Side-chain choices in a minibinder against a DUF4128 domain-containing protein

A phenylalanine on one strand of the target, a DUF4128 domain-containing protein, was the landmark of the site, with several side chains of an 85-residue minibinder gathered around it.

Target sequence: MIPDIASAMAARLGNWADASNITVAWENIEFTPPATGIYLAVHDMPATPRTLDLGLNCRVYSGVYQINIVSPAGTGRTDAVALARQVAALFPEGQEIAGDGFTCWLTSAPAIFRGIPTDVSYSIPVSLNYRADIIN

Starting binder sequence: HHLELDSDLDREFPSPEARLRDIERQLEDQGLDATPVEGEDANGKDAYMYVARFRDDPSVVVYMFVTFNDEHPGRLSELIADISN

Predicted starting complex, target first:
């Protein structure tokens, strides 16, 4: 099976974002940025799967789930940084996340990167390193 | 657009910084302008990411994440790149 890790990550983030009234731009879904305020934009970046030599019929699926904290340009960084820290706290190292027929987990503490300015926005990337081992 | 990077996990450089400079050179040779982005995890460990854009079409962005081998710091553990339009 190929585990849909992105959907498991999205479900956890989405439940929190809904409870927190935070708008999320989901990957490849039509999105209109809010007129003001901060939103999250997500990107799944799967790595090439690996087969473990010691674990016959075990395939490792890993990658990065990136969550960008996007705020309007010129609105400072304080609220964006605070939100980035909240998002990171949702995915601590070792957190197991259940998917449809599999479990994945965070292989490292979330990384928060320096904000990236553009003409219209200020984006703080938060990266989550994930892994699932699928035994056939 | 097409991107080829040397991601050989057994190739060893003198340091993580030397490997990152080599990756940067490969991106530049293939027509991308790469910006290193500094980051840290919650334990204060350095995190490595690049945002790269094709010079002939800057709307095509590459996000690239690099991790290093804990036992051999001049070797990659993983290089993940994704091209986004």
């Amino acid at each position: 099976m190929i585990p849909d890790i992105a959907s498991a990550m999205a479900a956890r983030l989405g439940n929190w974002a809904d409870a927190s009234n935070i708008t999320v731009a989901w990957e490849n879904i039509e999105f209109t940025p809010p007129a003001t305020g901060i939103y999250l934009a997500v990107h799944d970046m799967p790595a090439t799967p690996r087969t473990l030599d010691l674990g016959l019929n075990c395939r490792v699926y890993s990658g990065v789930y990136q969550i960008n904290i996007v705020s309007p340009a010129g609105t400072g960084r304080t609220d964006a940084v605070a939100l980035a820290r909240q998002v990171a706290a949702l995915f601590p190292e070792g957190q197991e996340i259940a998917g449809d027929g599999f479990t994945c987990w965070l292989t490292s503490a979330p990384a928060i990167f320096r904000g990236i300015p553009t003409d219209v926005s200020y984006s703080i990337p938060v990266s989550l390193n994930y892994r699932a081992d699928i035994i056939n | 657009h097409h991107l080829e990077l040397d991601s050989d996990l057994d190739r060893e450089f003198p340091s993580p910084e030397a490997r990152l400079r080599d990756i940067e050179r490969q991106l530049e040779d293939q027509g991308l302008d790469a910006t290193p982005v500094e980051g840290e995890d919650a334990n204060g460990k350095d995190a490595y990411m690049y945002v790269a854009r094709f010079r002939d079409d800057p709307s095509v962005v590459v996000y690239m994440f690099v991790t290093f081998n804990d036992e051999h710091p001049g070797r990659l553990s993983e290089l993940i790149a994704d091209i986004s339009n």

All structures and binding effects described here were computed rather than measured.

At the start, the binder's first strand made backbone hydrogen bonds on either side of that phenylalanine, target Phe113, while its third and fourth strands covered target Met45. Each variant was built on the best design so far, the incumbent, and compared with it. Every replacement was in the binder.

1. Phe65 to Ala shortened a third-strand side chain that touched target Met45, Val64, Gln66, Phe113 and Ser127. The modelled interface improved, and the variant became the incumbent. Ala65 touched only target Val64, while binder Tyr63 reached target His43 and binder Asp82 came near the like-charged target Glu27. Despite its many contacts, the ring may have been too bulky for the surfaces to settle together.

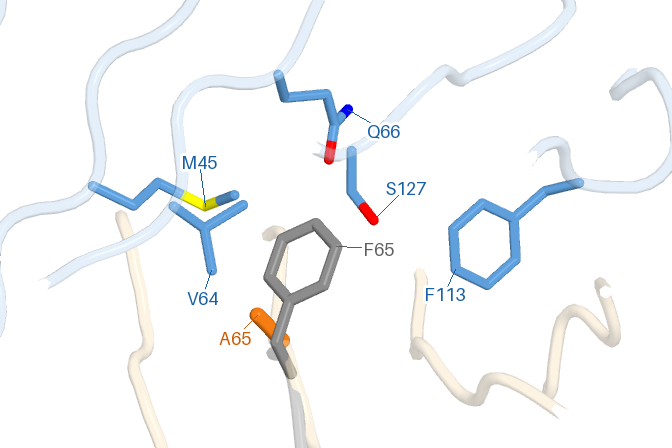
Phe65 to Ala, with the old side chain gray, the new one orange, and target Met45, Val64, Gln66, Phe113 and Ser127 blue. Dashes in these pictures mark polar contacts in a single prediction; the text counts only contacts that most of the models share.

2. Glu78 to Trp replaced a fourth-strand residue that hydrogen-bonded to target Ser62. The variant came out behind in the prediction and was set aside. It could not be placed reliably on the target, perhaps because a large, rigid ring fitted poorly where a flexible polar group had been.

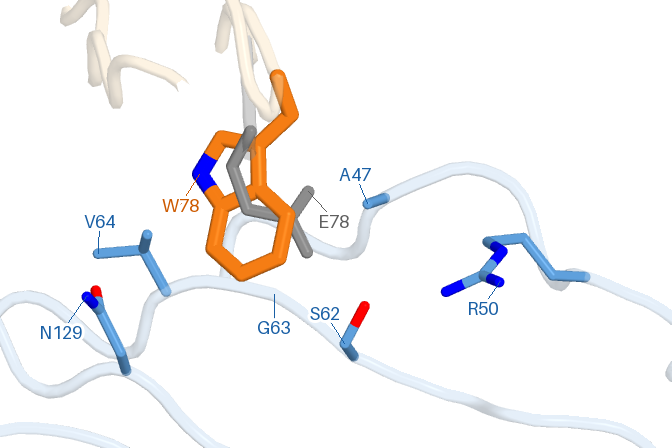
Glu78 to Trp near target Ala47, Ser62, Gly63 and Asn129.

3. Asp82 to Lys reversed a fourth-strand charge that lay against target Met45 and close to target Glu27. This was computed to be highly favorable and was kept. Lys82 formed a salt bridge with Glu27, hydrogen-bonded to the backbone of target Asp44 and rested on Asp44 and Met45. Turning repulsion into attraction probably explained much of the gain.

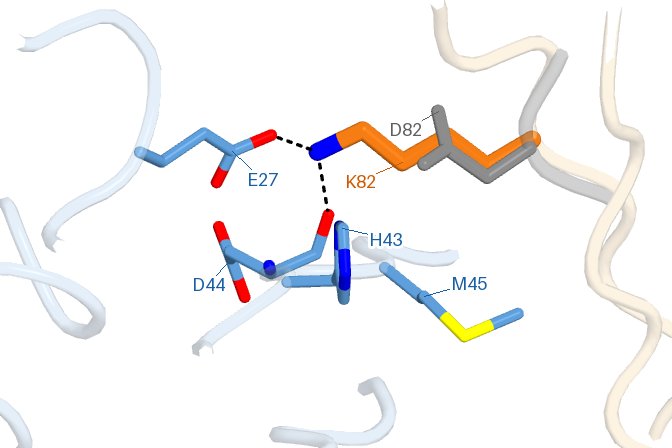
Asp82 to Lys beside target Glu27, His43, Asp44 and Met45.

4. Lys82 to Ala removed the amine that engaged target Glu27 and Asp44. The modelled interface deteriorated sharply, so lysine stayed. Ala82 retained only the contact with target Met45, suggesting that lysine contributed through its own interactions, beyond simply displacing an acid.

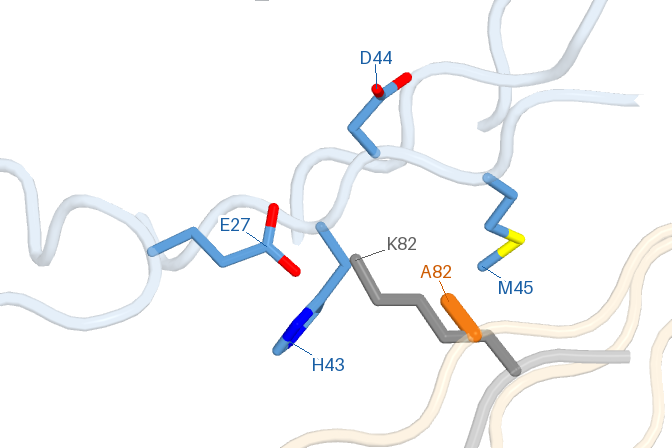
Lys82 to Ala beside target Glu27, His43, Asp44 and Met45.

5. Gly39 to Leu added a side chain where the first strand only grazed target Ile112 and Phe113. The variant was a far poorer predicted binder and was dropped. No dependable bound arrangement emerged. Glycine probably allowed a close approach between the paired strands that left no room for leucine.

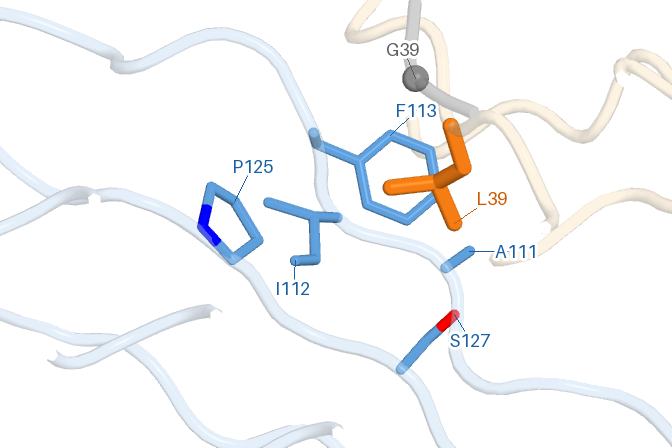
Gly39 to Leu, laid onto the earlier design's pose, near target Ala111, Ile112 and Phe113.

6. Ile80 to Asn put an amide at a fourth-strand position touching target Met45, Pro46, Ala47 and Gly63. It was predicted to stabilize the complex and was carried forward. Asn80 hydrogen-bonded to the backbone of target Met45 and contacted target Met45 and Val64, while binder Glu78 gained a hydrogen bond to the backbone of target Gly63. Either the new bonding or relief from isoleucine's branched bulk could have helped.

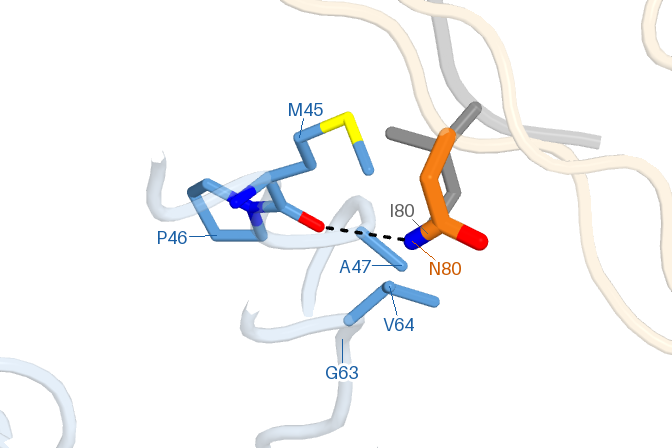
Ile80 to Asn among target Met45, Pro46, Ala47, Gly63 and Val64.

7. Ser84 to Val altered a fourth-strand residue that just brushed target His43. The variant came out ahead in the prediction and took over as incumbent. Valine sat against His43, presumably offering the ring more nonpolar surface, and its preference for strands may also have mattered.

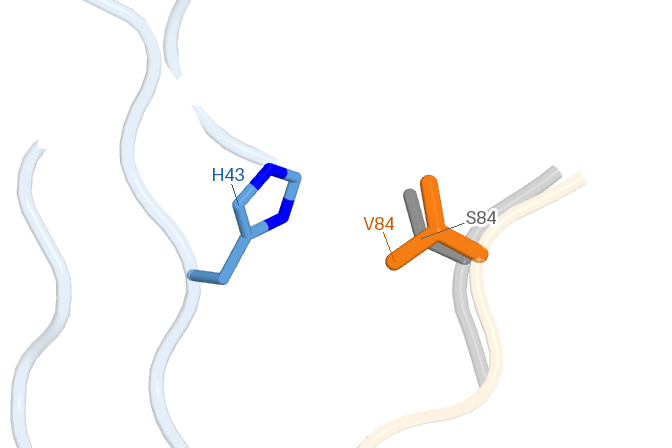
Ser84 to Val next to target His43.

8. Glu40 to Gly and Met49 to Gln came together. Glu40 had paired through its backbone with target Ile112, and second-strand Met49 had lain against target Phe113 and Pro125. The pair was computed to be highly unfavorable and was discarded. The binder's placement became uncertain. Glycine might have loosened the strand, or glutamine disturbed a nonpolar patch, but their effects could not be separated.

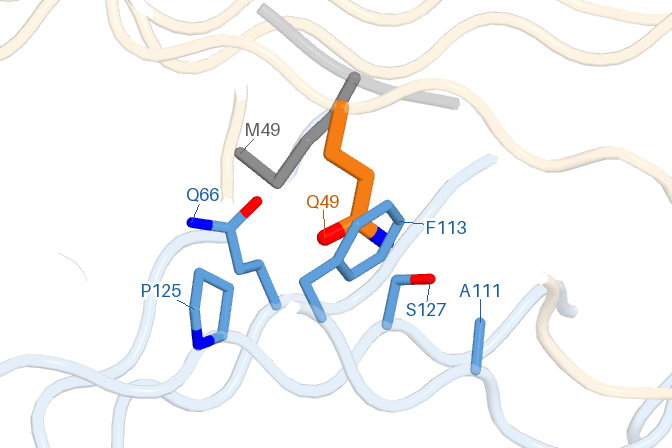
Met49 to Gln, laid onto the earlier design's pose, near target Phe113, Pro125 and Ser127.

9. Pro36 to Leu accompanied Asn80 to Ala. The proline backbone had hydrogen-bonded to target Arg114, and the asparagine to the backbone of target Met45. The prediction was essentially unchanged, and the incumbent stood. Leu36 made no lasting target contact, Ala80 still touched target Met45 and Val64, and binder Glu78 gained a hydrogen bond to target Asn129. Compactness may therefore have mattered more at position 80 than the amide, although the two replacements could have offset each other.

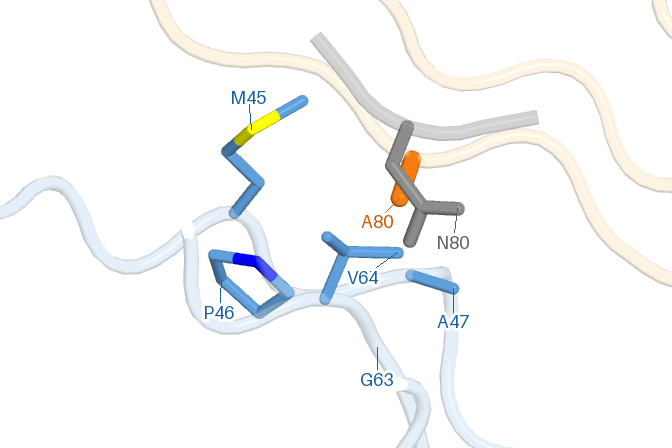
Asn80 to Ala among target Met45, Pro46, Ala47, Gly63 and Val64.

10. Glu38 to Lys reversed the charge of a first-strand residue whose backbone paired with that of target Arg114. Predicted binding stayed about level, and glutamate was retained. Lys38 made the same main-chain hydrogen bond, which probably explained why the sign of the charge mattered little.

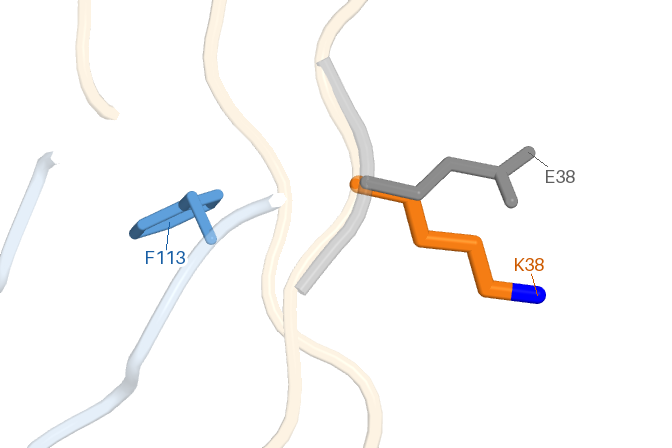
Glu38 to Lys near target Phe113.

11. Asn43 to Met changed a binder loop residue in marginal contact with target Glu93 and Ala109. It was predicted to destabilize the complex greatly and was not kept. Met43 only skimmed Ala109, and the binder shifted: its Pro36, Tyr63 and Ala65 lost their respective contacts with target Arg114, Gln66 and Val64. Asparagine may have supported a loop shape that positioned the strands.

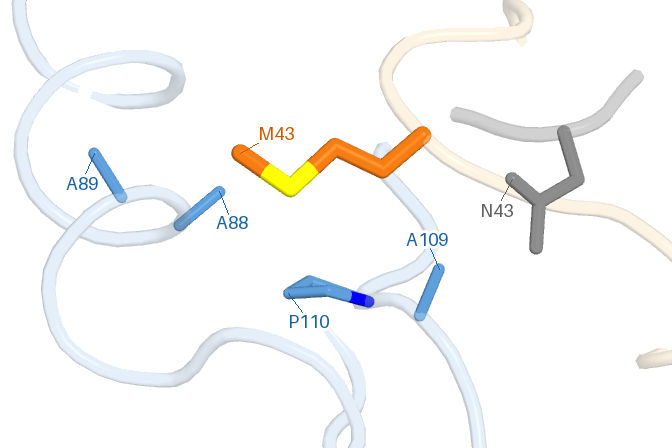
Asn43 to Met, with the old binder laid onto the new pose, near target Ala88, Ala89, Ala109 and Pro110.

12. Glu38 to Leu placed a nonpolar side chain on the backbone that paired with target Arg114. The variant fell far behind in the prediction and was rejected. It had no reliable position on the target. Since lysine had been tolerated, the position seemed to need polarity more than a particular charge, though the contacts did not show why.

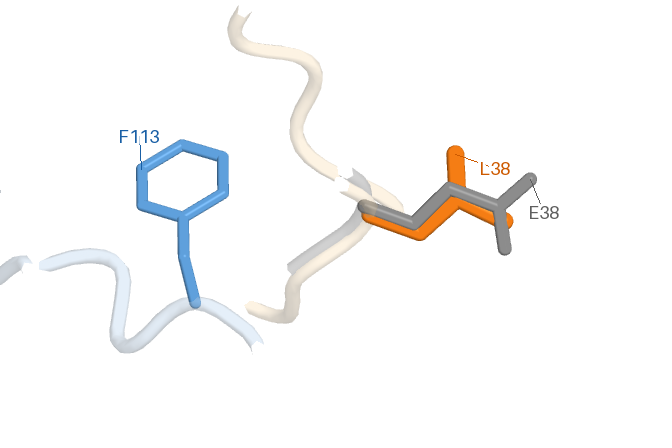
Glu38 to Leu near target Phe113.

13. Val37 to Ala trimmed a first-strand side chain resting on target Phe113 and Ile116. The modelled interface deteriorated, and valine remained. Ala37 kept Phe113 but lost Ile116, and hydrogen bonds from binder Pro36 and Glu78 to target Arg114 and Gly63 disappeared. Binder Val51 reached Ile116 and binder Glu38 formed a salt bridge with Arg114, apparently without making up for the lost bulk.

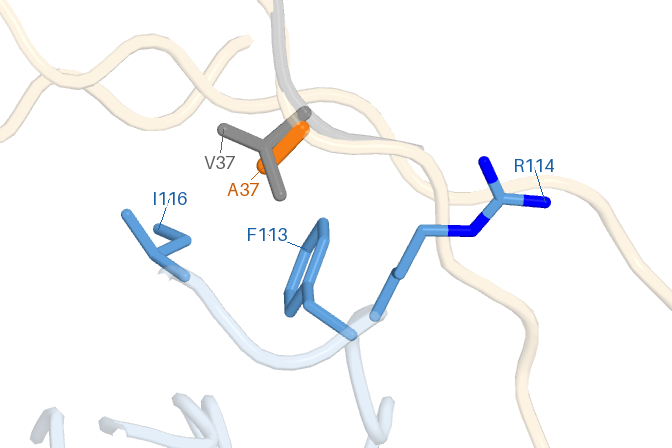
Val37 to Ala beside target Phe113, Arg114 and Ile116.

14. Met64 to Val and Ala65 to Asn changed third-strand neighbours. Met64 had no persistent target contact, while Ala65 touched target Val64. The variant was a better predicted binder, and both replacements were adopted. Asn65 kept that contact, and the new binder valine lightly touched target Met45. Binder Val37, Val51 and Tyr63 gained contacts with target Arg114, Ile116 and Met45, respectively. The sheet may have seated more closely, but neither replacement could be credited alone.

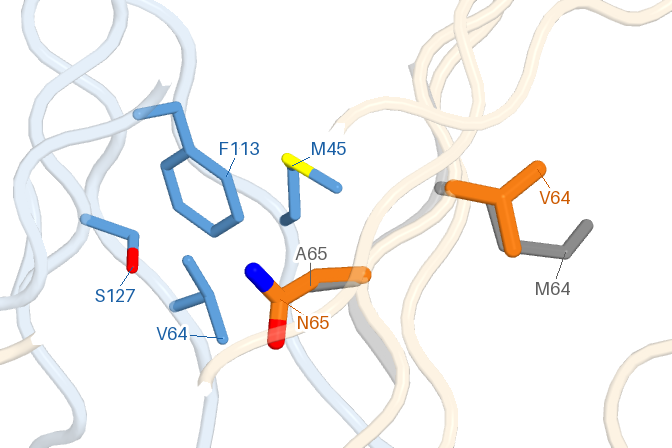
Met64 to Val and Ala65 to Asn, with target Met45, Val64, Phe113 and Ser127.

15. His2 to Ser altered a loop residue with no regular partner on the target. The effect was computed to be roughly neutral, leaving the incumbent in place. Serine likewise found no partner, as expected so far from the interface.

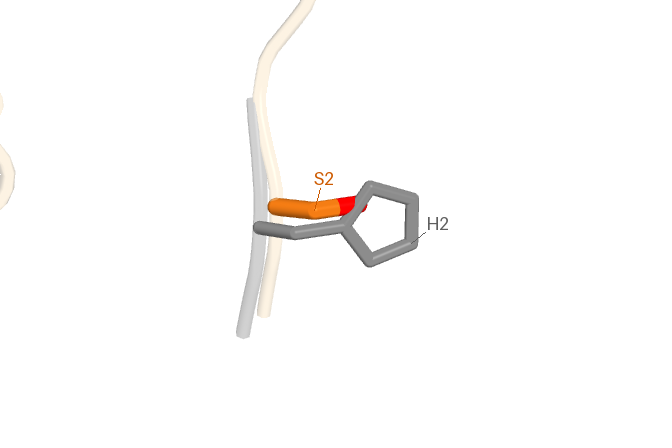
His2 to Ser, with no target residue close enough to be drawn.

16. Ala47 to Ile enlarged a residue on the binder's second strand that touched target Phe113. This was computed to be unfavorable, and alanine stayed. Ile47 reached target Ala111 as well as Phe113, while target Arg114 gained a salt bridge with binder Glu38 and lost contact with binder Val37. The added bulk may have disturbed an already snug fit.

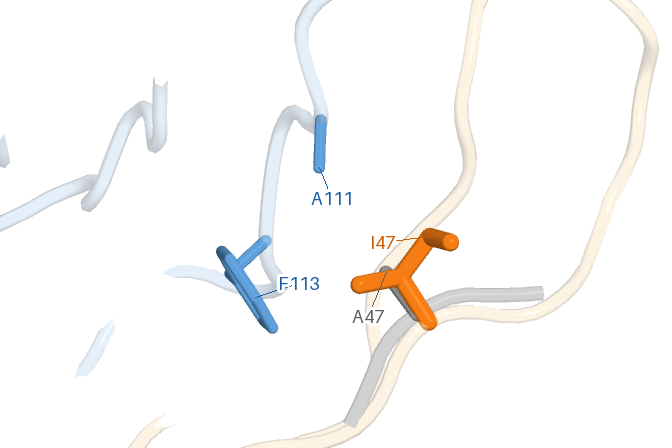
Ala47 to Ile against target Ala111 and Phe113.

17. Val37 to Leu lengthened the side chain that now met target Phe113, Arg114 and Ile116. The variant came out about even in the prediction and was not adopted. Leu37 touched only Ile116. Taken with the alanine variant, this suggested that reaching Ile116 mattered more here than touching Phe113.

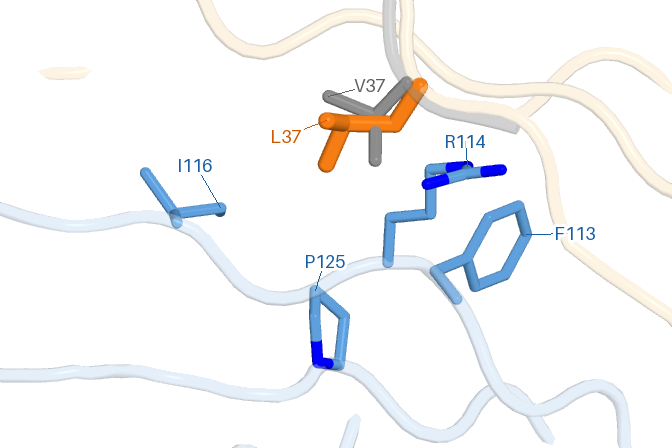
Val37 to Leu near target Phe113, Arg114, Ile116 and Pro125.

18. Glu38 to Asp shortened the acidic residue whose backbone bonded to target Arg114. The modelled interface held steady, and the incumbent was kept. The backbone bond persisted, consistent with a position that accepted charged side chains of differing length and sign.

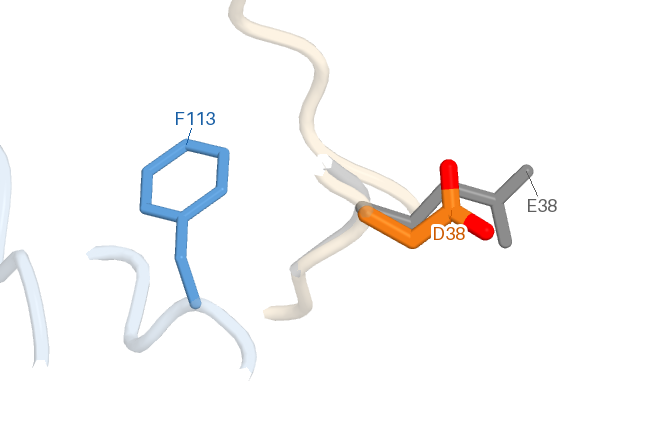
Glu38 to Asp near target Phe113.

19. His72 to Asp introduced an acid at a loop position lacking any stable target contact. Predicted binding was much the same, so histidine remained. Asp72 also stayed clear of the target, which probably left its charge with little influence.

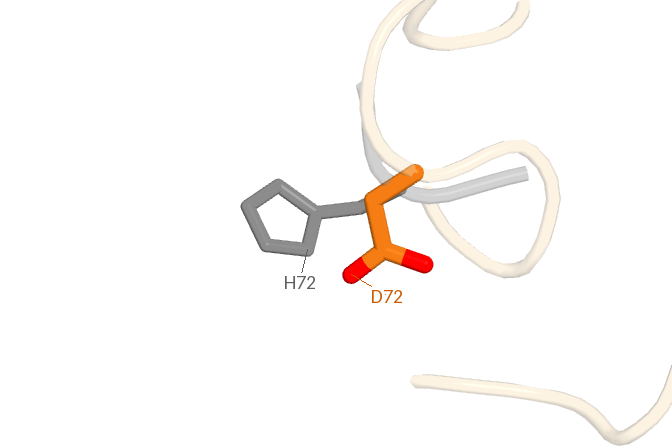
His72 to Asp, with no target residue near enough to appear.

The best design overall was variant 14, a far better predicted binder than the start, with a confidently modelled interface. It carried Met64 to Val, Phe65 to Asn, Ile80 to Asn, Asp82 to Lys and Ser84 to Val.

Final binder sequence: HHLELDSDLDREFPSPEARLRDIERQLEDQGLDATPVEGEDANGKDAYMYVARFRDDPSVVVYVNVTFNDEHPGRLSELNAKIVN

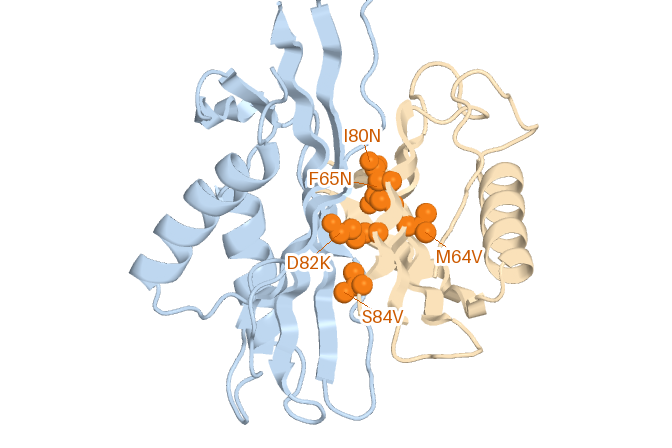
The whole final complex, with the target pale blue, the binder pale orange and the side chains that differ from the start as orange spheres.

Around target Phe113, the predictions favored a binder strand paired through the backbones of residues 38 and 40 with target Arg114 and Ile112. They preferred glycine at binder position 39, a charged residue of either sign at 38, and valine or leucine at 37 to reach target Ile116. A small Ala47 and a nonpolar Met49 on the binder covered the ring, although Met49 was never varied alone.

Around target Met45, they favored lysine at binder position 82 above all, facing target Glu27 and the Asp44 backbone. They also favored compact residues at binder positions 65 and 80, valine at 84 against target His43, and glutamate at 78 bonding to target Ser62 and Gly63. In the binder, they argued against bulky replacements at 39, 47 and 78, phenylalanine at 65, an acid or alanine at 82, alanine at 37, leucine at 38 and methionine in place of the loop's Asn43.